A lysine juts from a helix of this bacterial EthD family reductase, placing a positive charge beside a patch of methionines, isoleucines and other greasy side chains. The binder facing this site is an antibody Fv.

Target sequence: MVRITVLYPAGEGKKFDHDYYVRKHMALVRQRLGKYGLVRTEVDKGVAGGAPGAPAPYVTAGHLYFNALADFQKGMGEHGKEIMADVPNYTNIQPQIQISEIIG

Starting design: VH: EVKLVESGGGLVQPGGSLSLSCAASGFRFIEFHMTWVRQPPGKALEWLALIQGFLFGETTEYSASVKGRFTISRDNSQSILYLQMNALRAEDSATYYCTRNKGLSPFFAYWGQGTTLTVSS VL: DIQMTQSPASLSVSVGETVTITCRATKNDEKYLAWYQQKQGRSPQLLVYAAKYLIDGVPSRFSGSGSGTQFSLRINSLQSEDFGNYYCQHDDDNTTTFGGGTKLEIK

Co-folded model of the target and the binder:
Amino acid sequence: MVRITVLYPAGEGKKFDHDYYVRKHMALVRQRLGKYGLVRTEVDKGVAGGAPGAPAPYVTAGHLYFNALADFQKGMGEHGKEIMADVPNYTNIQPQIQISEIIG
Amino acid sequence: EVKLVESGGGLVQPGGSLSLSCAASGFRFIEFHMTWVRQPPGKALEWLALIQGFLFGETTEYSASVKGRFTISRDNSQSILYLQMNALRAEDSATYYCTRNKGLSPFFAYWGQGTTLTVSS
Amino acid sequence: DIQMTQSPASLSVSVGETVTITCRATKNDEKYLAWYQQKQGRSPQLLVYAAKYLIDGVPSRFSGSGSGTQFSLRINSLQSEDFGNYYCQHDDDNTTTFGGGTKLEIK
């Protein structure tokens, strides 16, 4: 099982609409990718950094769980254009993407 | 800084072949969709071909005008985009642009300066 | 395939005027619509994405709007640097299509 984590860095002038992301964007992701081995999704809202008073380095993280990376690649190859075209509706942040194998 | 530099343009006879390349730097090339767009002299922009980034399975799409004659490909280790052009026609004469999308969206945020192909006898 | 009709094909206007360029498609969705500026001898530059969002650094006198099958680029208070060619672009499931272009010339 792999996890695709989409991180949205905090920064000056950056905007993120959490309600749209959770209710609209992630629903679109599940609707389009559900048949490609998508196991579950999670969304994190950044609360704080690791030091007293520190701001969260990321305003949001989205997590997609797939049985295999190839399943994600196939789904994104087919539906990724529509999914990515929705991004401006909720953020102007350039996301960072990490693919993780779950080992624990 | 994102930089795209096309090369390989020139003069070719009808029916000939030519390979264009685009050297990319300033970003993690493997992650991004890459596209070729052309512009005949004094005419509109024409989209030709797309190759998607690694997480999208590197799938390709072609315009009807070039499908079967042109092949888009990428070398992720060298950060080079290619366009192999076969069975060239006079209407293929144009400036050819390499583009990178805005993030993973379908919008062409970064453009090279172009390389010019002339197909004439 | 999507057919794109961009109008007008050319405009001759003075500095300080307001202009509107229109793009109509047989199928269209604002999330796939963009506008580009191309000055003579230069590569195109993305101005507006997803029909209405300005690229960072684009002056606020530019705006994009529209829905359904019709979209517009508006330039308020034209400046001398705004003259050139403008293209709309729509992305479909299988292809991308550019409009025929609008040449914006100084009167």

All structures here are modelled, and computation rather than experiment decides whether a mutation strengthens binding, weakens it or leaves it alone. Numbering runs sequentially along each chain, and residues without a heavy-chain or light-chain label belong to the target.

At the start, heavy-chain CDR-H2 covers L69, F72, M76, I97 and I99, while light-chain D91 forms a salt bridge with K81. Each trial mutates the template, meaning the best design so far.

Trial 1 makes heavy-chain F32Y/L55S. The phenylalanine has no steady contact, while the leucine rests on F72, I97 and I99. The predicted effect is strongly negative, and no reliable pose emerges. Losing the leucine's hydrophobic cover is a plausible cause.

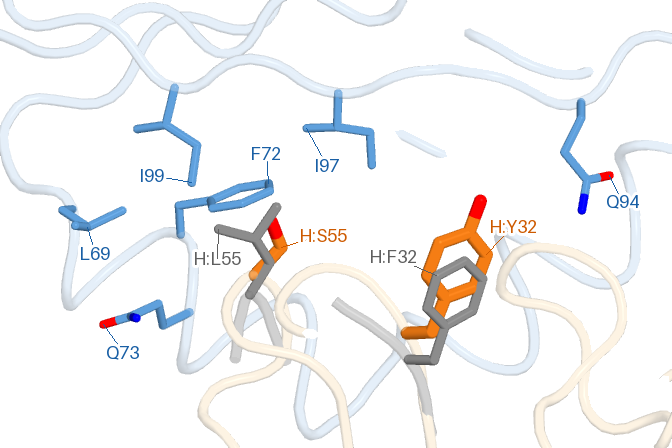
Heavy-chain F32Y/L55S near F72, Q94, I97 and I99, with old side chains gray, new ones orange and target residues blue. Throughout, dashed lines are the polar contacts of just the one model drawn; the description keeps to bonds found in a majority of the models.

Trial 2 pairs heavy-chain F56M with light-chain D93N. The ring lies against M76, G80 and M84, and the aspartate grazes K81. The variant ranks far lower and has no dependable pose. A flexible methionine may substitute poorly for a flat ring against the helix.

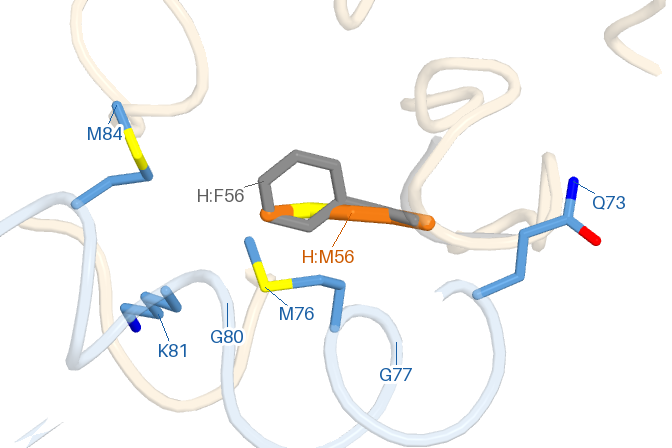
Heavy-chain F56M beside M76, G80 and M84.

Trial 3 combines heavy-chain G103F, at a CDR-H3 glycine with no steady contact, and light-chain N94D, at the fringe of K81. It outperforms the template in silico, and both mutations carry forward. The new ring settles on Q94, P95 and I97, while the aspartate stays peripheral. The added packing probably outweighs two losses: the hydrogen bond from heavy-chain Q52 to the G77 backbone, and the contact of heavy-chain F56 with M84.

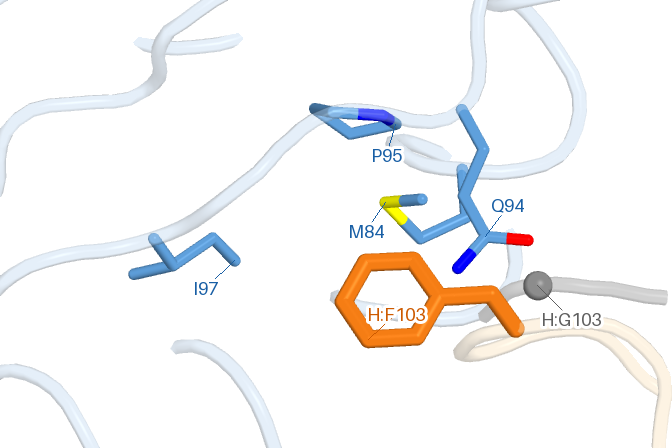
Heavy-chain G103F with Q94, P95 and I97.

Trial 4 introduces heavy-chain F54V/G57I and light-chain Y32F/Y49R. The phenylalanine touches L69 and hydrogen-bonds through its backbone to Q73, which the glycine skims. Light-chain Y32 covers K81 and A85, and light-chain Y49 meets P88. This is expected to be a much weaker binder. Its placement is uncertain, though altering three aromatic contacts together could well be the cause.

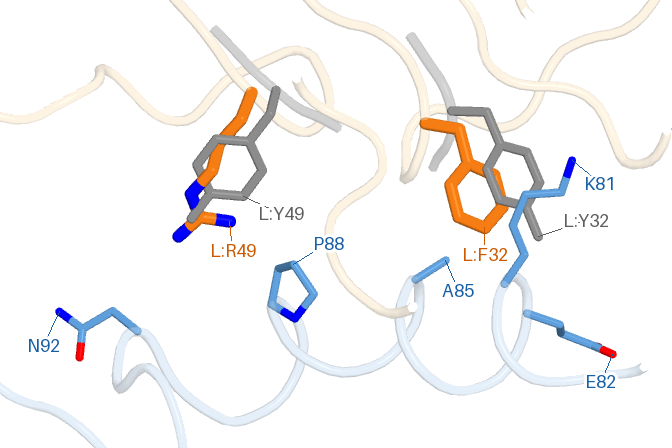
Light-chain Y32F/Y49R, laid onto the earlier pose, near K81, A85 and P88.

Trial 5 makes heavy-chain Q52S/F56Q/G57Y and light-chain Y53M. The glutamine and glycine brush G77 and Q73 respectively, the phenylalanine covers M76 and G80, and the tyrosine leans on P88 and hydrogen-bonds to its backbone. The design ranks far lower. Heavy-chain Y57 gains contacts with A70, Q73 and K74, and light-chain D56 pairs with K14. However, heavy-chain Q56 trades G80 for G77 and the P88 hydrogen bond disappears, so the broader interface may fit less well.

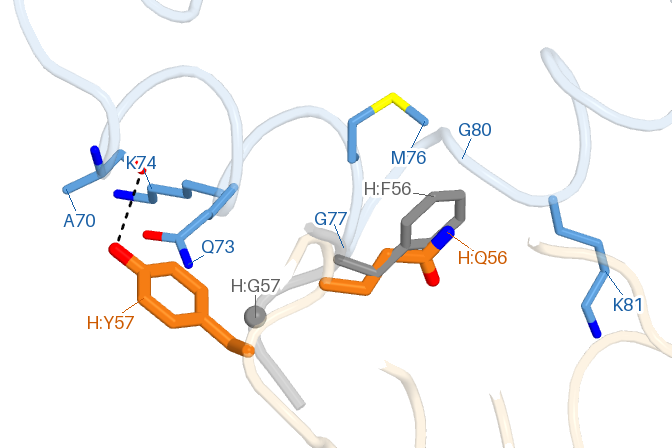
Heavy-chain F56Q/G57Y among A70, Q73, K74, M76 and G80.

Trial 6 tests heavy-chain F32Y/L55S on the current template, where the phenylalanine just reaches Q94 and the leucine still covers F72, I97 and I99. The pair underperforms badly in silico. The tyrosine hydrogen-bonds to Q94 and heavy-chain F54 picks up I99, but the serine keeps only F72, and light-chain Y53 loses its bond to P88. The polar gain apparently falls short of these losses.

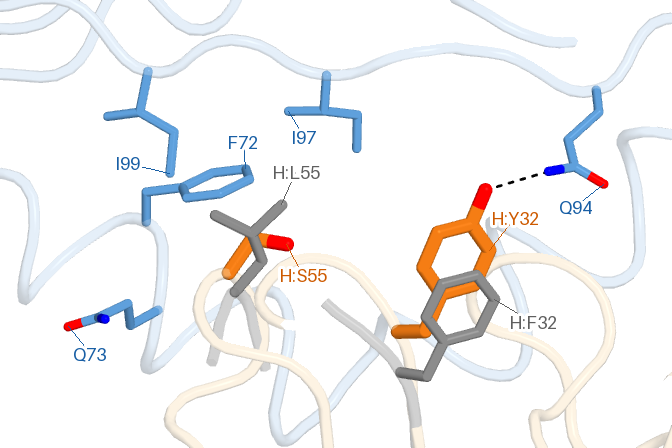
Heavy-chain F32Y/L55S with F72, Q94, I97 and I99.

Trial 7 extends that pair to heavy-chain R28T/F32Y/Q52R/L55S, also replacing an arginine with no steady contact and the glutamine that skims G77. The predicted effect is positive, and all four mutations enter the template. The tyrosine and serine behave as in trial 6. Heavy-chain F103 now also reaches M84, although the light chain gives up some contact with P88 and K81. Heavy-chain R28T, Q52R or both must account for the reversal, yet neither new residue steadily touches the target, so the mechanism is unclear.

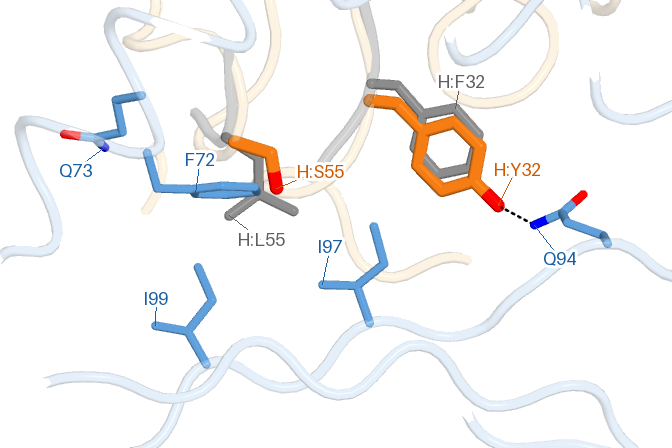
Heavy-chain F32Y/L55S, two of this trial's mutations, near F72, Q94 and I99.

Trial 8 tries heavy-chain S55W/F56I, where the serine touches F72 and the phenylalanine lies over M76 and G80. The change is expected to reduce affinity sharply. Tryptophan recovers I97 and I99, but heavy-chain F54 loses I99, and the isoleucine meets G77 instead of G80. Because glycine has no side chain, G80 may offer a flat spot that suits a ring best.

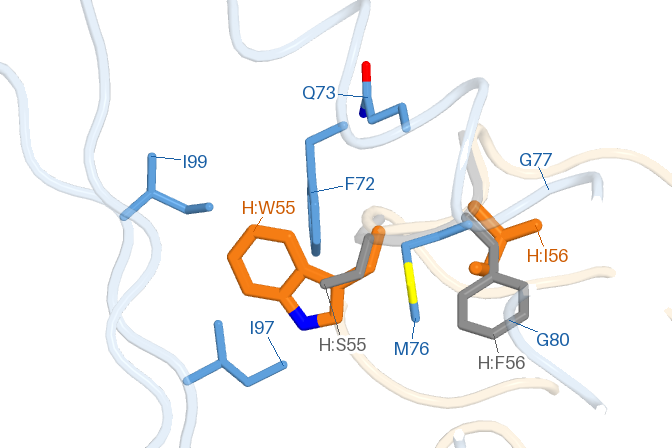
Heavy-chain S55W/F56I near F72, M76, G80, I97 and I99.

In trial 9, heavy-chain F103S replaces the ring on M84, Q94, P95 and I97, and light-chain Y32M replaces the one on K81 and A85. The variant ranks far lower, with no convincing pose. Lost aromatic packing is the likely reason, though the two effects cannot be separated.

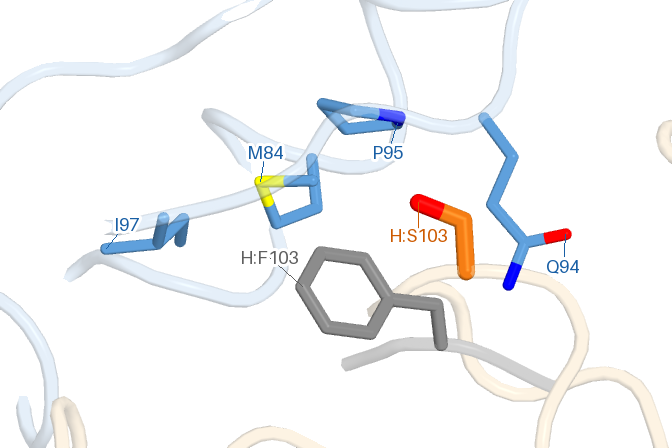
Heavy-chain F103S beside M84, Q94, P95 and I97.

Trial 10 makes heavy-chain S55V/F56V/L104R and light-chain D91V. In order, the old residues contact F72, the M76 and G80 surface, M84, and K81. The predicted effect is strongly negative, and the binding mode is unresolved. Removing a salt bridge while putting a charge beside a methionine could be costly on both counts.

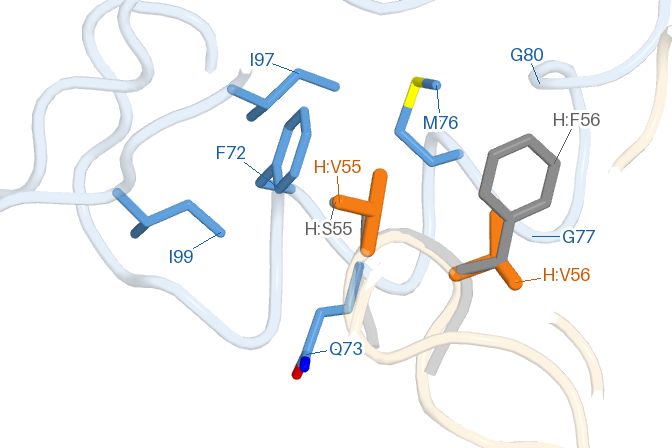
Heavy-chain S55V/F56V near F72, M76 and G80.

Trial 11 joins heavy-chain L104I, at the leucine on M84, with light-chain K31I, at the lysine lying against A85. A much weaker binder is expected, and no clear pose forms. Isoleucine branches closer to the backbone than either original residue, which might spoil the fit.

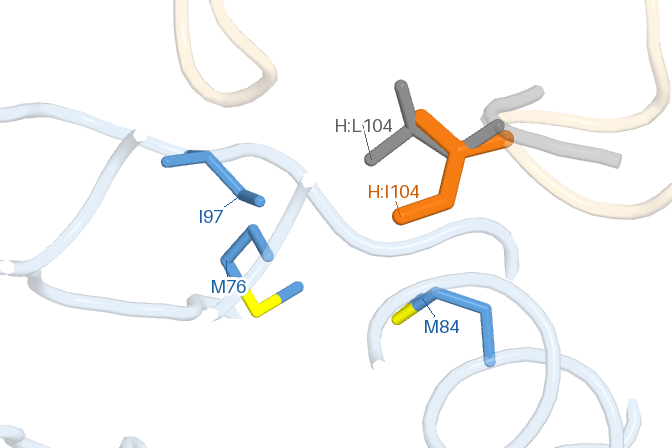
Heavy-chain L104I with M76, M84 and I97.

Trial 12 makes heavy-chain F54N and light-chain Y32Q. The phenylalanine contacts L69, I99 and Q73, and the tyrosine covers K81 and A85. The design underperforms by a wide margin in silico and cannot be placed reliably. Polar amides probably cannot replace these broad packing surfaces.

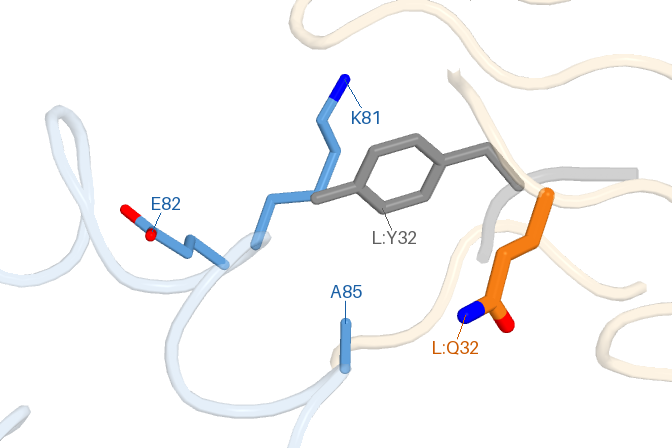
Light-chain Y32Q, laid onto the earlier pose, beside K81, E82 and A85.

Trial 13 combines heavy-chain Y32F/F103L with light-chain I55H/D94N. The tyrosine hydrogen-bonds to Q94, and the phenylalanine spans M84, Q94, P95 and I97. The isoleucine has no steady partner, and the aspartate grazes K81. Affinity is expected to fall steeply. The Q94 bond goes and the leucine misses M84 and I97, losses that seem to outweigh new light-chain contacts with P88 and N89.

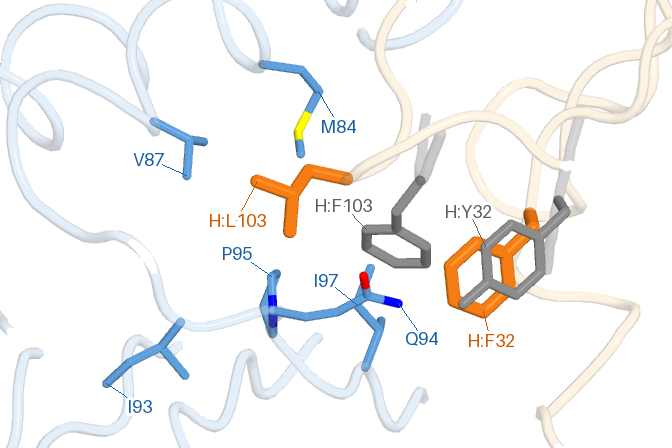
Heavy-chain Y32F/F103L near M84, Q94, P95 and I97.

Trial 14 makes heavy-chain F29L/S105T and light-chain T95S, all at residues without steady target contacts. The variant ranks higher and becomes the template. The new threonine just reaches M84, and light-chain Y49 returns to P88. Subtle loop adjustments are possible, but the contacts explain little.

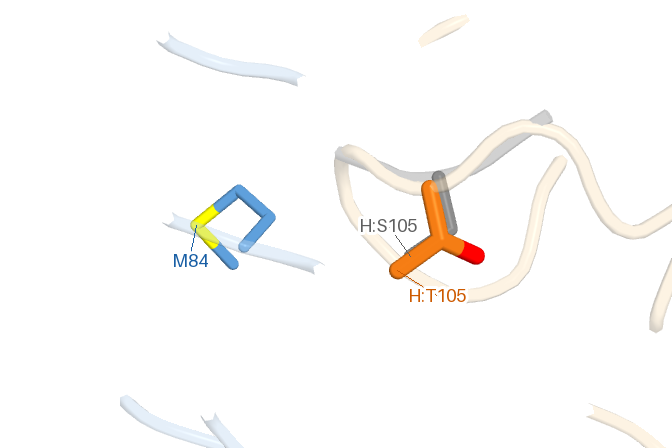
Heavy-chain S105T beside M84.

Trial 15 introduces heavy-chain L104F and light-chain Y53F/D92E. The leucine sits on M84, the tyrosine on P88, and the aspartate's backbone hydrogen-bonds to K81. The predicted effect is large and negative. Heavy-chain F104 adds I97 and light-chain F53 keeps P88, but the backbone bond to K81 disappears, and heavy-chain Y32 and F103 both let go of Q94. The bulkier ring may crowd its neighbours.

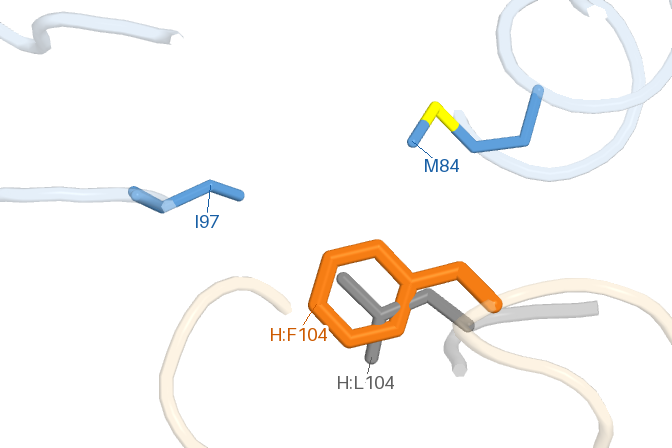
Heavy-chain L104F with M84 and I97.

Trial 16 tests heavy-chain S55Y/R100Y and light-chain D56V. The serine rests on F72, while the arginine and aspartate only brush Q94 and K14 respectively. The design ranks far lower. With no trustworthy pose, crowding near F72 is only a guess at the cause.

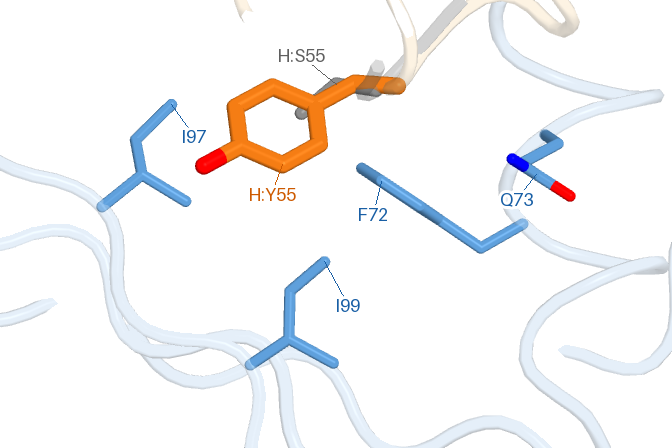
Heavy-chain S55Y near F72, I97 and I99.

Trial 17 makes heavy-chain F54W/R100A/F103M and light-chain D92K. The first phenylalanine contacts L69, I99 and Q73, and the second covers M84, Q94, P95 and I97. The arginine skims Q94, and the aspartate's backbone bonds to K81. The variant underperforms heavily in silico. Tryptophan preserves its position's contacts, but the pose shifts, the methionine only grazes M84, and hydrogen bonds to Q94 and K81 vanish. Both the missing CDR-H3 ring and a positive charge near K81 could contribute.

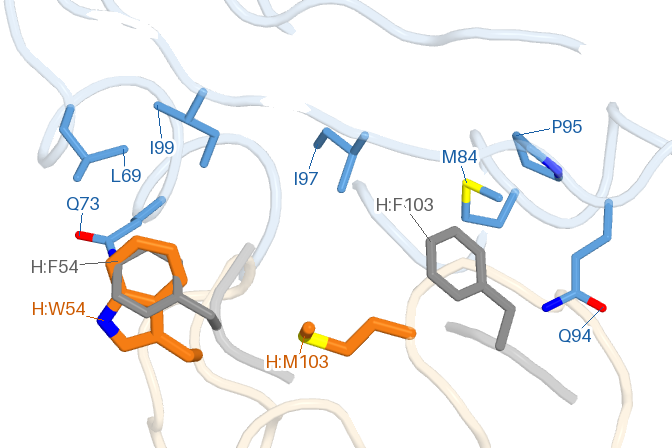
Heavy-chain F54W/F103M among L69, M84, P95, I97 and I99.

Trial 18 combines heavy-chain S55A/G57N/L104I with light-chain Y32R. The old residues respectively touch F72, graze Q73, sit on M84, and cover K81 and A85. This is expected to be a far weaker binder, and no settled pose appears. Arginine may be repelled by K81, though the other mutations could matter as much.

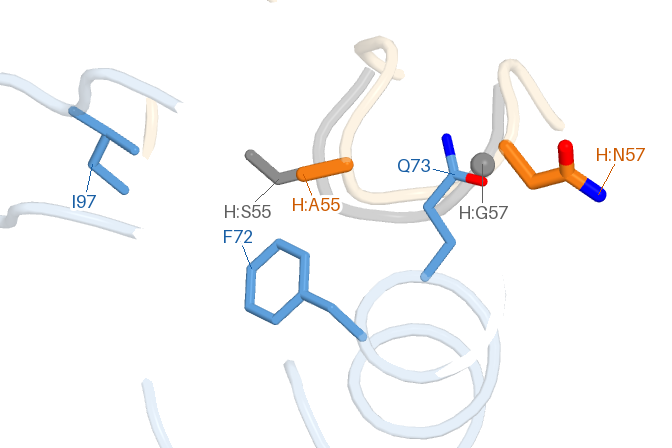
Heavy-chain S55A/G57N beside F72, Q73 and I97.

The best design is that of trial 14, which ranks far above the start in silico and has a well-defined predicted interface. It carries heavy-chain R28T/F29L/F32Y/Q52R/L55S/G103F/S105T and light-chain N94D/T95S.

Final design: VH: EVKLVESGGGLVQPGGSLSLSCAASGFTLIEYHMTWVRQPPGKALEWLALIRGFSFGETTEYSASVKGRFTISRDNSQSILYLQMNALRAEDSATYYCTRNKFLTPFFAYWGQGTTLTVSS VL: DIQMTQSPASLSVSVGETVTITCRATKNDEKYLAWYQQKQGRSPQLLVYAAKYLIDGVPSRFSGSGSGTQFSLRINSLQSEDFGNYYCQHDDDDSTTFGGGTKLEIK

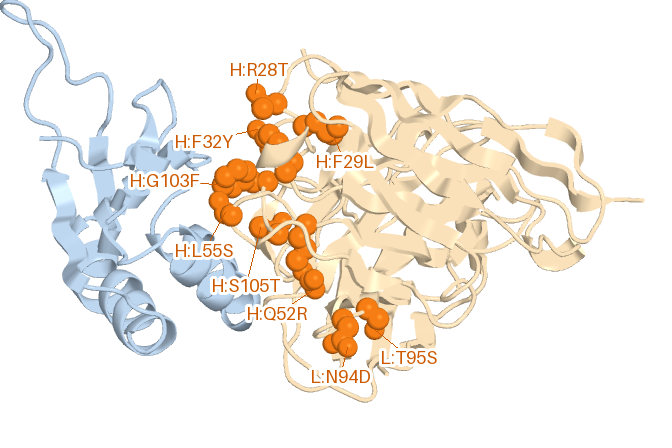
The final complex, with the target pale blue, the binder pale orange and side chains that differ from the start as orange spheres.

For this target, the predictions favor flat hydrophobic rings across the greasy patch: heavy-chain F54 on L69 and I99, heavy-chain F56 on M76, G80 and M84, and heavy-chain F103 on M84, Q94, P95 and I97. Heavy-chain L104 adds a leucine against M84, and heavy-chain Y32 offers a hydroxyl to Q94. A small serine at heavy-chain 55 is favored only in the company of heavy-chain R28T/Q52R.

Along the helix, the favored arrangement holds K81 with the acid of light-chain D91, backbone hydrogen bonds from light-chain D91 and D92, and the ring of light-chain Y32, while light-chain Y49 and Y53 cover P88. The predictions discourage trading the central rings for smaller or more flexible side chains, reshaping the leucine on M84, and removing negative charge or adding positive charge near K81. Every trial changes several residues, so these preferences are best treated as properties of combinations.